# Reading a minibinder's interface with an actinomycete antitoxin

Let's begin with a methionine near the end of our target, an antitoxin from Actinomycetes. It sits on a helix just ahead of two arginines, so a binder meets greasy surface and positive charge side by side.

Here is the target: MVILVTMSETRSLAEAKAHLSELVARAGTEHERITVTVHGRPTAVLMAVEDLEALEETISVLSDPALLRALSEADAELARGEGEDQESLAAAMQARRATA

And here is our starting minibinder, 93 residues long: SAEAVEREKERLHGLIRKILIIAAFLGRISGNKAVEESAKSLKALFEESVREKPLTLADHRRFYKQALYVLFSFSVETMRKRRESYITGKPIQ

Structure prediction before any mutation:
């Protein structure tokens, strides 16, 4: 079963005022973004705090030249068929766990 | 030195967590379930492994590389869309 999540909705300021508790809960629980219009113009966005924090962290990471170089190097490794897959790492951690 | 090894472990620990939180978020907002689930699964594995017993520096490096692969798979899709937009003159979808 696939659950589709709406990422953005639009509400007038009056609608947002009238339903603020519901909209806050939807943003916080379901990660919906609500765009609030004032005089028909998109003016503010209601979103989960953790989503804003993740977005800010994403900008920080994408601005890091050392990380960007590491991503390019990882691409080259995968293109050469050299990368370990995630399942191999999981198996290694399980094997480590079995040794006491 | 042993102090340098421990500093590197702590640095990689922070990077691994940060990269996987970001990859999970980017996967979710872009509708890429494969990236989102891979990031969450790897993060869970990392956190469980650390709780069970200390990871070696080599183990931290393995997790770091896997975190980069997950984030790269999102980046490859983004770059492909940008190239398609540039070639066709159409907006990124």
């Amino acid at each position: 079963m696939v659950i589709l999540v709406t990422m953005s909705e639009t509400r007038s300021l009056a609608e947002a005022k009238a339903h603020l508790s519901e909209l806050v809960a939807r943003a916080g629980t379901e990660h919906e973004r609500i765009t609030v219009t004032v005089h028909g113009r998109p003016t503010a966005v209601l979103m989960a705090v953790e989503d804003l924090e993740a977005l800010e962290e994403t900008i920080s990471v994408l601005s890091d030249p050392a990380l960007l170089r590491a991503l390019s190097e990882a691409d080259a490794e995968l293109a050469r068929g050299e990368g370990e897959d995630q399942e191999s790492l999981a198996a290694a951690m399980q094997a480590r766990r079995a040794t006491a | 030195s042993a102090e340098a090894v421990e500093r590197e472990k702590e640095r990689l620990h922070g990077l691994i967590r940060k990269i996987l939180i970001i990859a999970a978020f980017l996967g979710r907002i872009s509708g890429n379930k494969a990236v989102e689930e891979s990031a969450k699964s790897l993060k869970a594995l990392f956190e469980e492994s650390v709780r069970e017993k200390p990871l070696t520096l080599a183990d931290h490096r393995r997790f770091y590389k896997q975190a980069l692969y997950v984030l790269f798979s999102f980046s490859v899709e983004t770059m492909r869309k940008r190239r398609e937009s540039y070639i066709t003159g159409k907006p990124i979808q």

Every structure and every shift in binding that follows is computed, and none is measured. Each step makes one change to the current lead, the best binder so far.

## Step 1: S41→A

On the binder's second helix, S41 only grazes the target's Q86. With alanine, predicted binding is about the same, and we keep serine. Alanine grazes Q86 too, so the hydroxyl probably adds little.

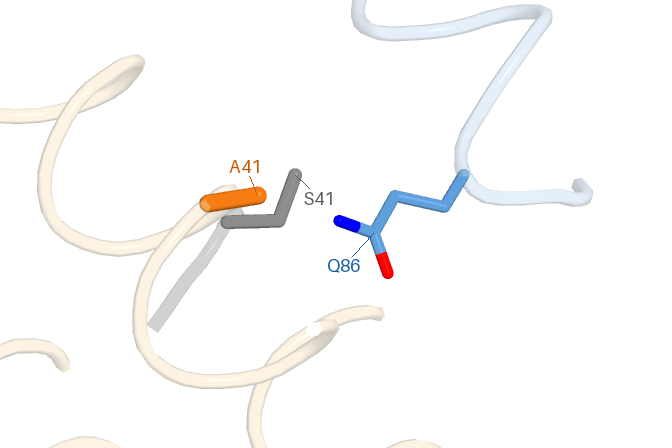
S41→A beside Q86, with the old side chain gray, the new one orange and the target's residues blue. Here and below, any dashes link polar atoms that lie close in one sampled model; the text counts only contacts that most of the models share.

## Step 2: L45→K

Along the same helix, L45 rests against the target's L89, A90 and M93. Lysine comes out behind in the prediction, so leucine stays. The variant cannot be placed with confidence, but burying a charge in this nonpolar patch is a likely cost.

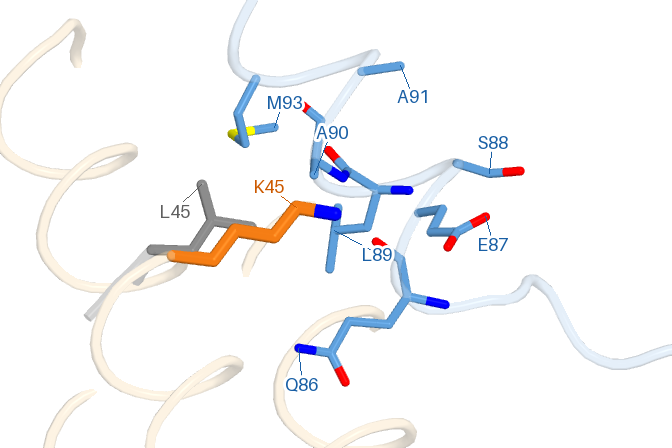
L45→K, overlaid on the earlier design's pose, near target L89, A90 and M93.

## Step 3: R62→E

On the binder's third helix, R62 forms a salt bridge with target E84 and leans on L89. Predicted affinity is lower with glutamate, and we keep arginine. No reliable pose emerges, though an acid facing E84 would plausibly turn attraction into repulsion.

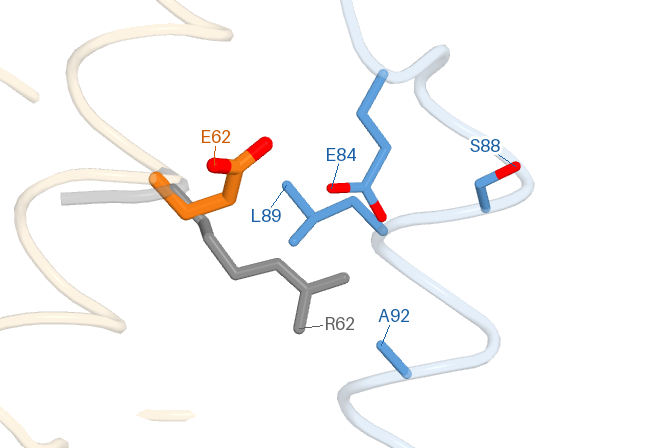
R62→E near target E84 and L89.

## Step 4: I22→A

Now to the first helix, where I22 touches the target's E57, T58 and V61. Predicted binding is stronger with alanine, and this variant becomes the current lead.

A22 still meets T58 and V61, while the binder's I21 gains contact with target A54 and E57. Binder K18 trades its salt bridge with E57 for a hydrogen bond to target S60. A smaller side chain may let the two helices settle together more comfortably.

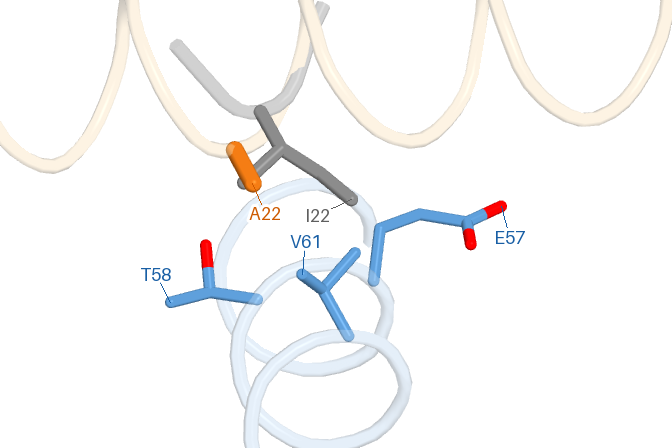
I22→A with target E57, T58 and V61.

## Step 5: E52→D

E52, on the second helix, lies against target R97 and forms a salt bridge with it. The prediction hardly moves, so glutamate remains. The shorter aspartate only skims target R96 and R97, which suggests that this bridge is dispensable.

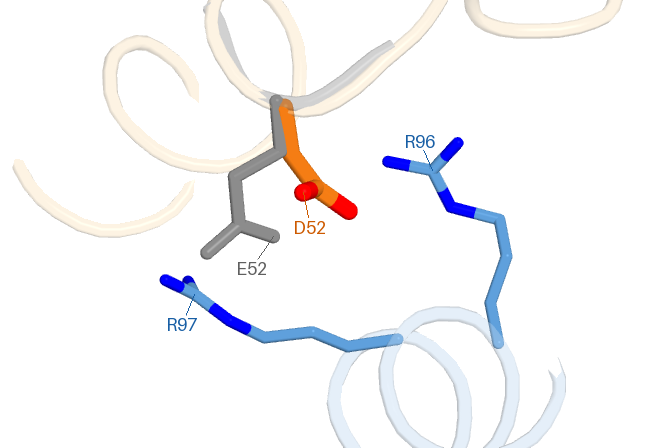
E52→D beside target R96 and R97.

## Step 6: K18→Y

Back on the first helix, K18 lies along target E57 and V61 and hydrogen-bonds to S60. Tyrosine gives weaker predicted binding and is dropped. Its ring touches only E57, so losing the hydrogen bond, the V61 contact or both may be responsible.

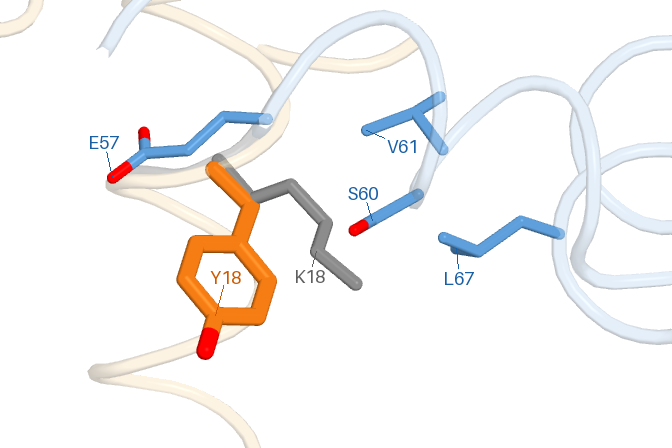
K18→Y with target E57, S60 and V61.

## Step 7: I29→M

I29, also on the first helix, just brushes the target's I3 and M7. Methionine comes out level in the prediction, and the current lead stands. Its backbone hydrogen-bonds to that of target V5, while binder K18 loses contact with target E57. Perhaps the two cancel.

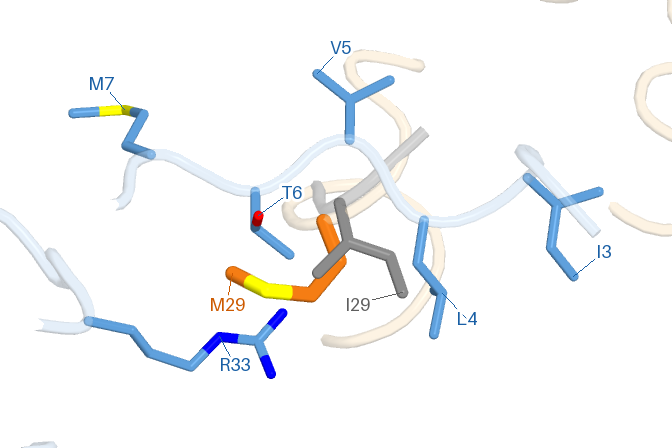
I29→M near target I3, V5 and M7.

## Step 8: F63→L

From the third helix, F63 presses on target L89 and M93. Predicted affinity is essentially unchanged, and phenylalanine stays. Leucine reaches only L89, and binder Q66 loses its hydrogen bonds to the target backbone. A new salt bridge between binder R17 and target E57 may help compensate.

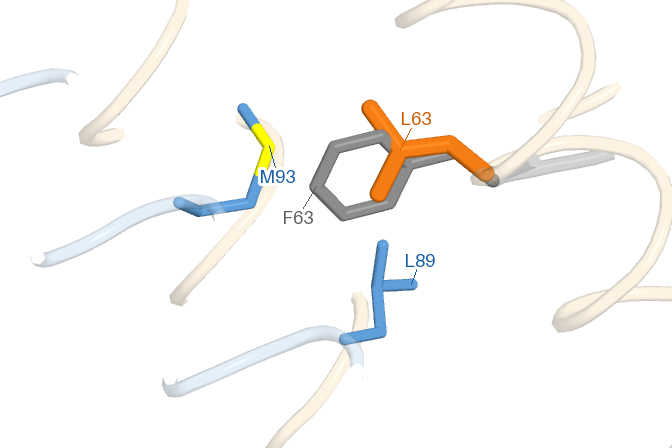
F63→L against target L89 and M93.

## Step 9: L68→Y

Further along that helix, L68 sits against the target's A70 and L71. Tyrosine comes out far behind in the prediction, so we keep leucine. We have no trustworthy pose to inspect, but a large ring with a polar tip may not fit so close to the target helix.

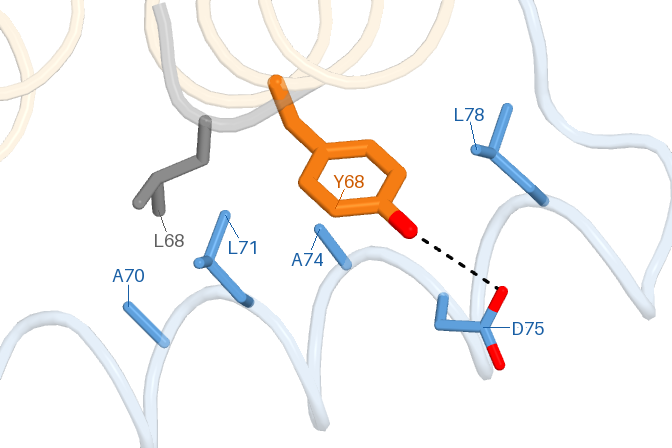
L68→Y near target A70, L71 and A74.

## Step 10: F63→I

We return to F63 and its target partners, L89 and M93. Predicted binding holds steady, and the change is not kept. Isoleucine touches both. Elsewhere, binder D59 gains a salt bridge with target R96, while binder L42 and S49 lose contacts. Taken with leucine, this suggests that a nonpolar side chain suffices here, without a ring.

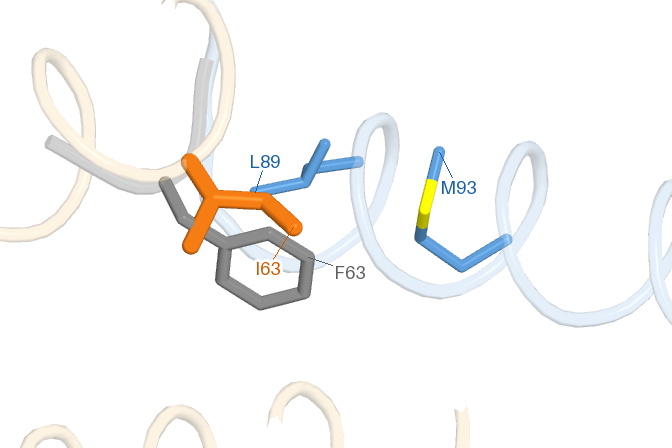
F63→I against target L89 and M93.

## Step 11: K18→I

Recall that K18 contacts target E57 and V61 and hydrogen-bonds to S60. With isoleucine, predicted affinity is lower, and lysine stays. Isoleucine preserves the packing on E57 and V61. Like tyrosine, it loses the bond to S60, which points to lysine's long reach and polar tip as the useful features.

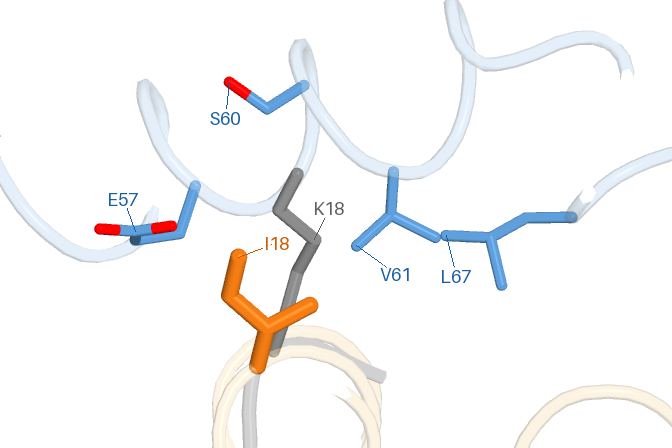
K18→I with target E57, S60 and V61.

## Step 12: S49→E

On the second helix, S49 touches target M93 and makes a backbone hydrogen bond to R96. The prediction is roughly a tie, so serine remains. Glutamate keeps both contacts and adds salt bridges to target R96 and R97, but binder E52 loses its own bridge to R97. The two acids may simply compete for one partner.

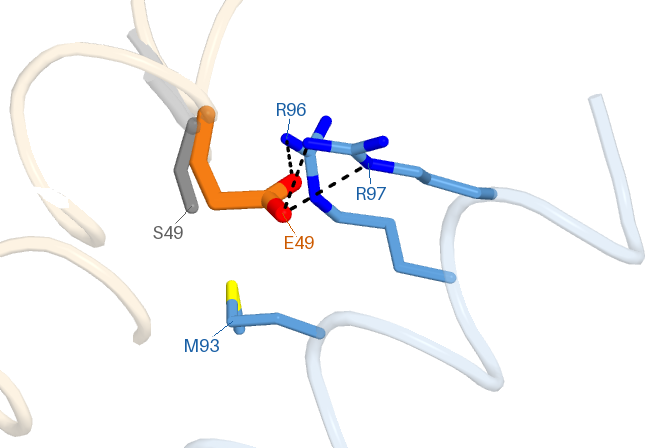
S49→E with target M93, R96 and R97.

## Step 13: Y69→L

Y69, on the third helix, spans target A74, L78 and G83 and hydrogen-bonds to E77. Predicted binding is weaker with leucine, which we set aside. Only the A74 contact survives. Tyrosine seems to do two jobs, covering surface with its ring and engaging the acid with its hydroxyl.

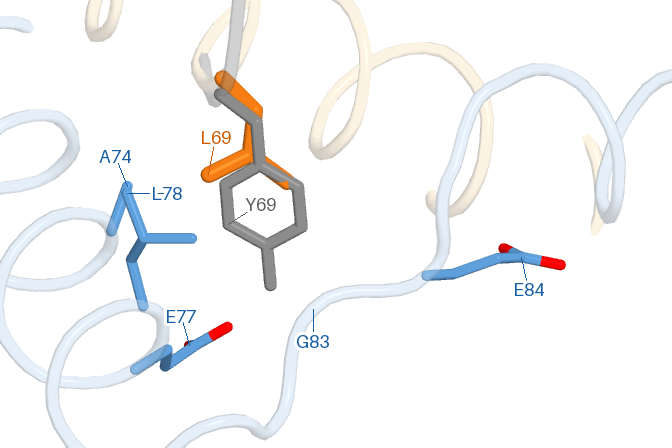
Y69→L among target A74, E77, L78 and G83.

## Step 14: E48→Q

E48, on the second helix, forms a salt bridge with target R97. Removing its charge leaves predicted affinity about where it was, and the current lead stands. Glutamine makes only glancing contact with R97. Again a bridge to this arginine appears to be worth little, perhaps because water competes for both charges.

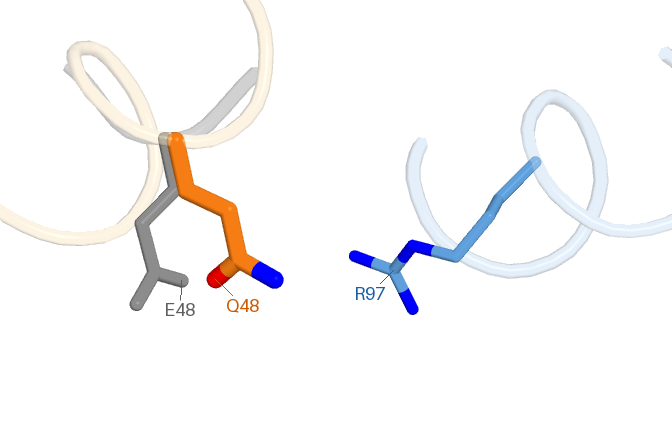
E48→Q beside target R97.

## Step 15: F72→T

On the third helix, F72 lies against the target's D75 and L78. Threonine comes out far ahead in the prediction and joins A22 in the current lead.

T72 touches target A74 and D75 and leaves L78. A small, polar side chain may suit the neighborhood of an aspartate better than a bulky ring, or it may relieve crowding. The contacts alone don't explain so large a gain.

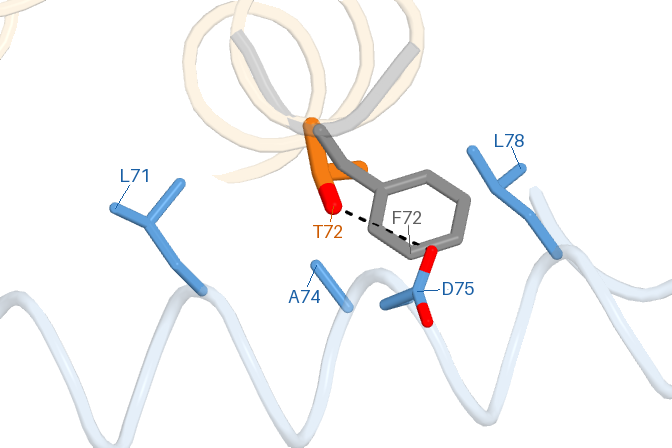
F72→T with target A74, D75 and L78.

## Step 16: Q66→R

Nearby, Q66 hydrogen-bonds to the backbone of target E84 and touches D85 and L89. Predicted binding is much the same with arginine, so we retain glutamine. Arginine preserves those interactions and also reaches target Q86. Apparently either side chain can supply the hydrogen bond.

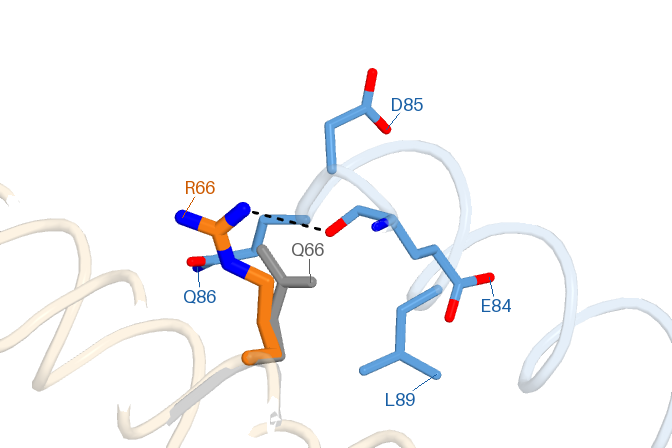
Q66→R near target E84, D85, Q86 and L89.

## Step 17: D59→N

Earlier on the third helix, D59 rests on target M93. Asparagine makes no clear difference to the prediction and is not carried forward. It rests on M93 too, so this contact probably doesn't depend on charge.

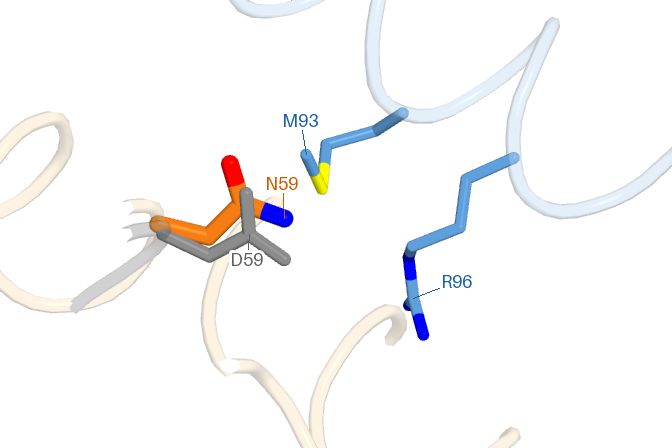
D59→N near target M93 and R96.

## Step 18: R82→L

R82, on the binder's fourth helix, has no consistent contact with the target. Predicted affinity is higher with leucine, and the change enters the current lead.

Leucine makes no lasting contact either, but its neighbors do. Binder R80 and R83 now meet target L62, and binder Y86 gains a backbone hydrogen bond to target R33, while binder S38 loses one to target Q86. The effect looks indirect, possibly through how the fourth helix settles.

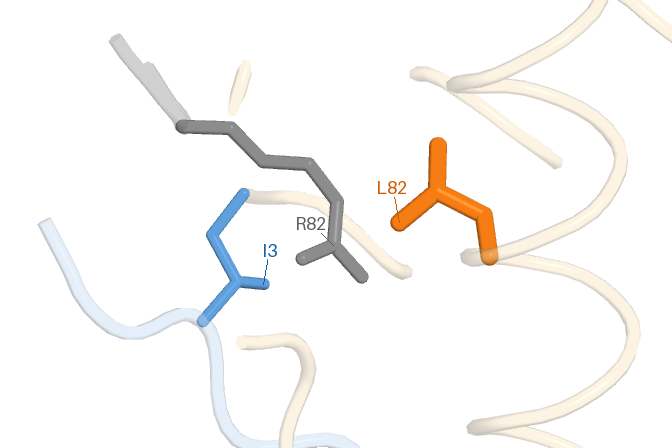
R82→L, with the old binder overlaid on the new pose and target I3 drawn.

## What this target wants

The best design overall carries I22→A/F72→T/R82→L. Its predicted binding is far stronger than the starting design's, and its interface is modelled with confidence.

Here is its sequence: SAEAVEREKERLHGLIRKILIAAAFLGRISGNKAVEESAKSLKALFEESVREKPLTLADHRRFYKQALYVLTSFSVETMRKLRESYITGKPIQ

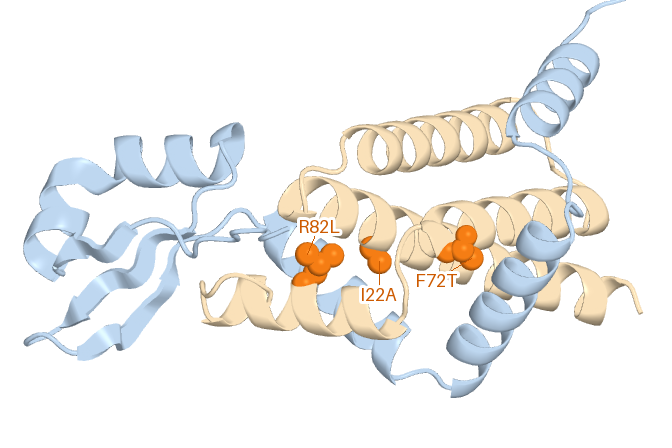
The final complex, with the target pale blue, the binder pale orange and the side chains changed by I22→A/F72→T/R82→L as orange spheres.

So what should we take away? The predictions favor leucine at binder positions 45 and 68, facing the nonpolar patches around target M93 and L71. They also favor side chains that combine packing with a polar interaction: K18 reaching target S60, R62 pairing with target E84, and Y69 bonding to target E77.

At binder positions 22 and 72, which face target helices, small alanine and threonine do better than the bulkier originals. At 82, leucine is preferred to arginine, apparently indirectly. Position 63 accepts each nonpolar residue tried, and adding or removing single acids around target R96 and R97 makes little difference.

The predictions argue against a charge at 45, an acid at 62, a large ring at 68, and giving up the hydrogen-bonding reach of 18 or 69.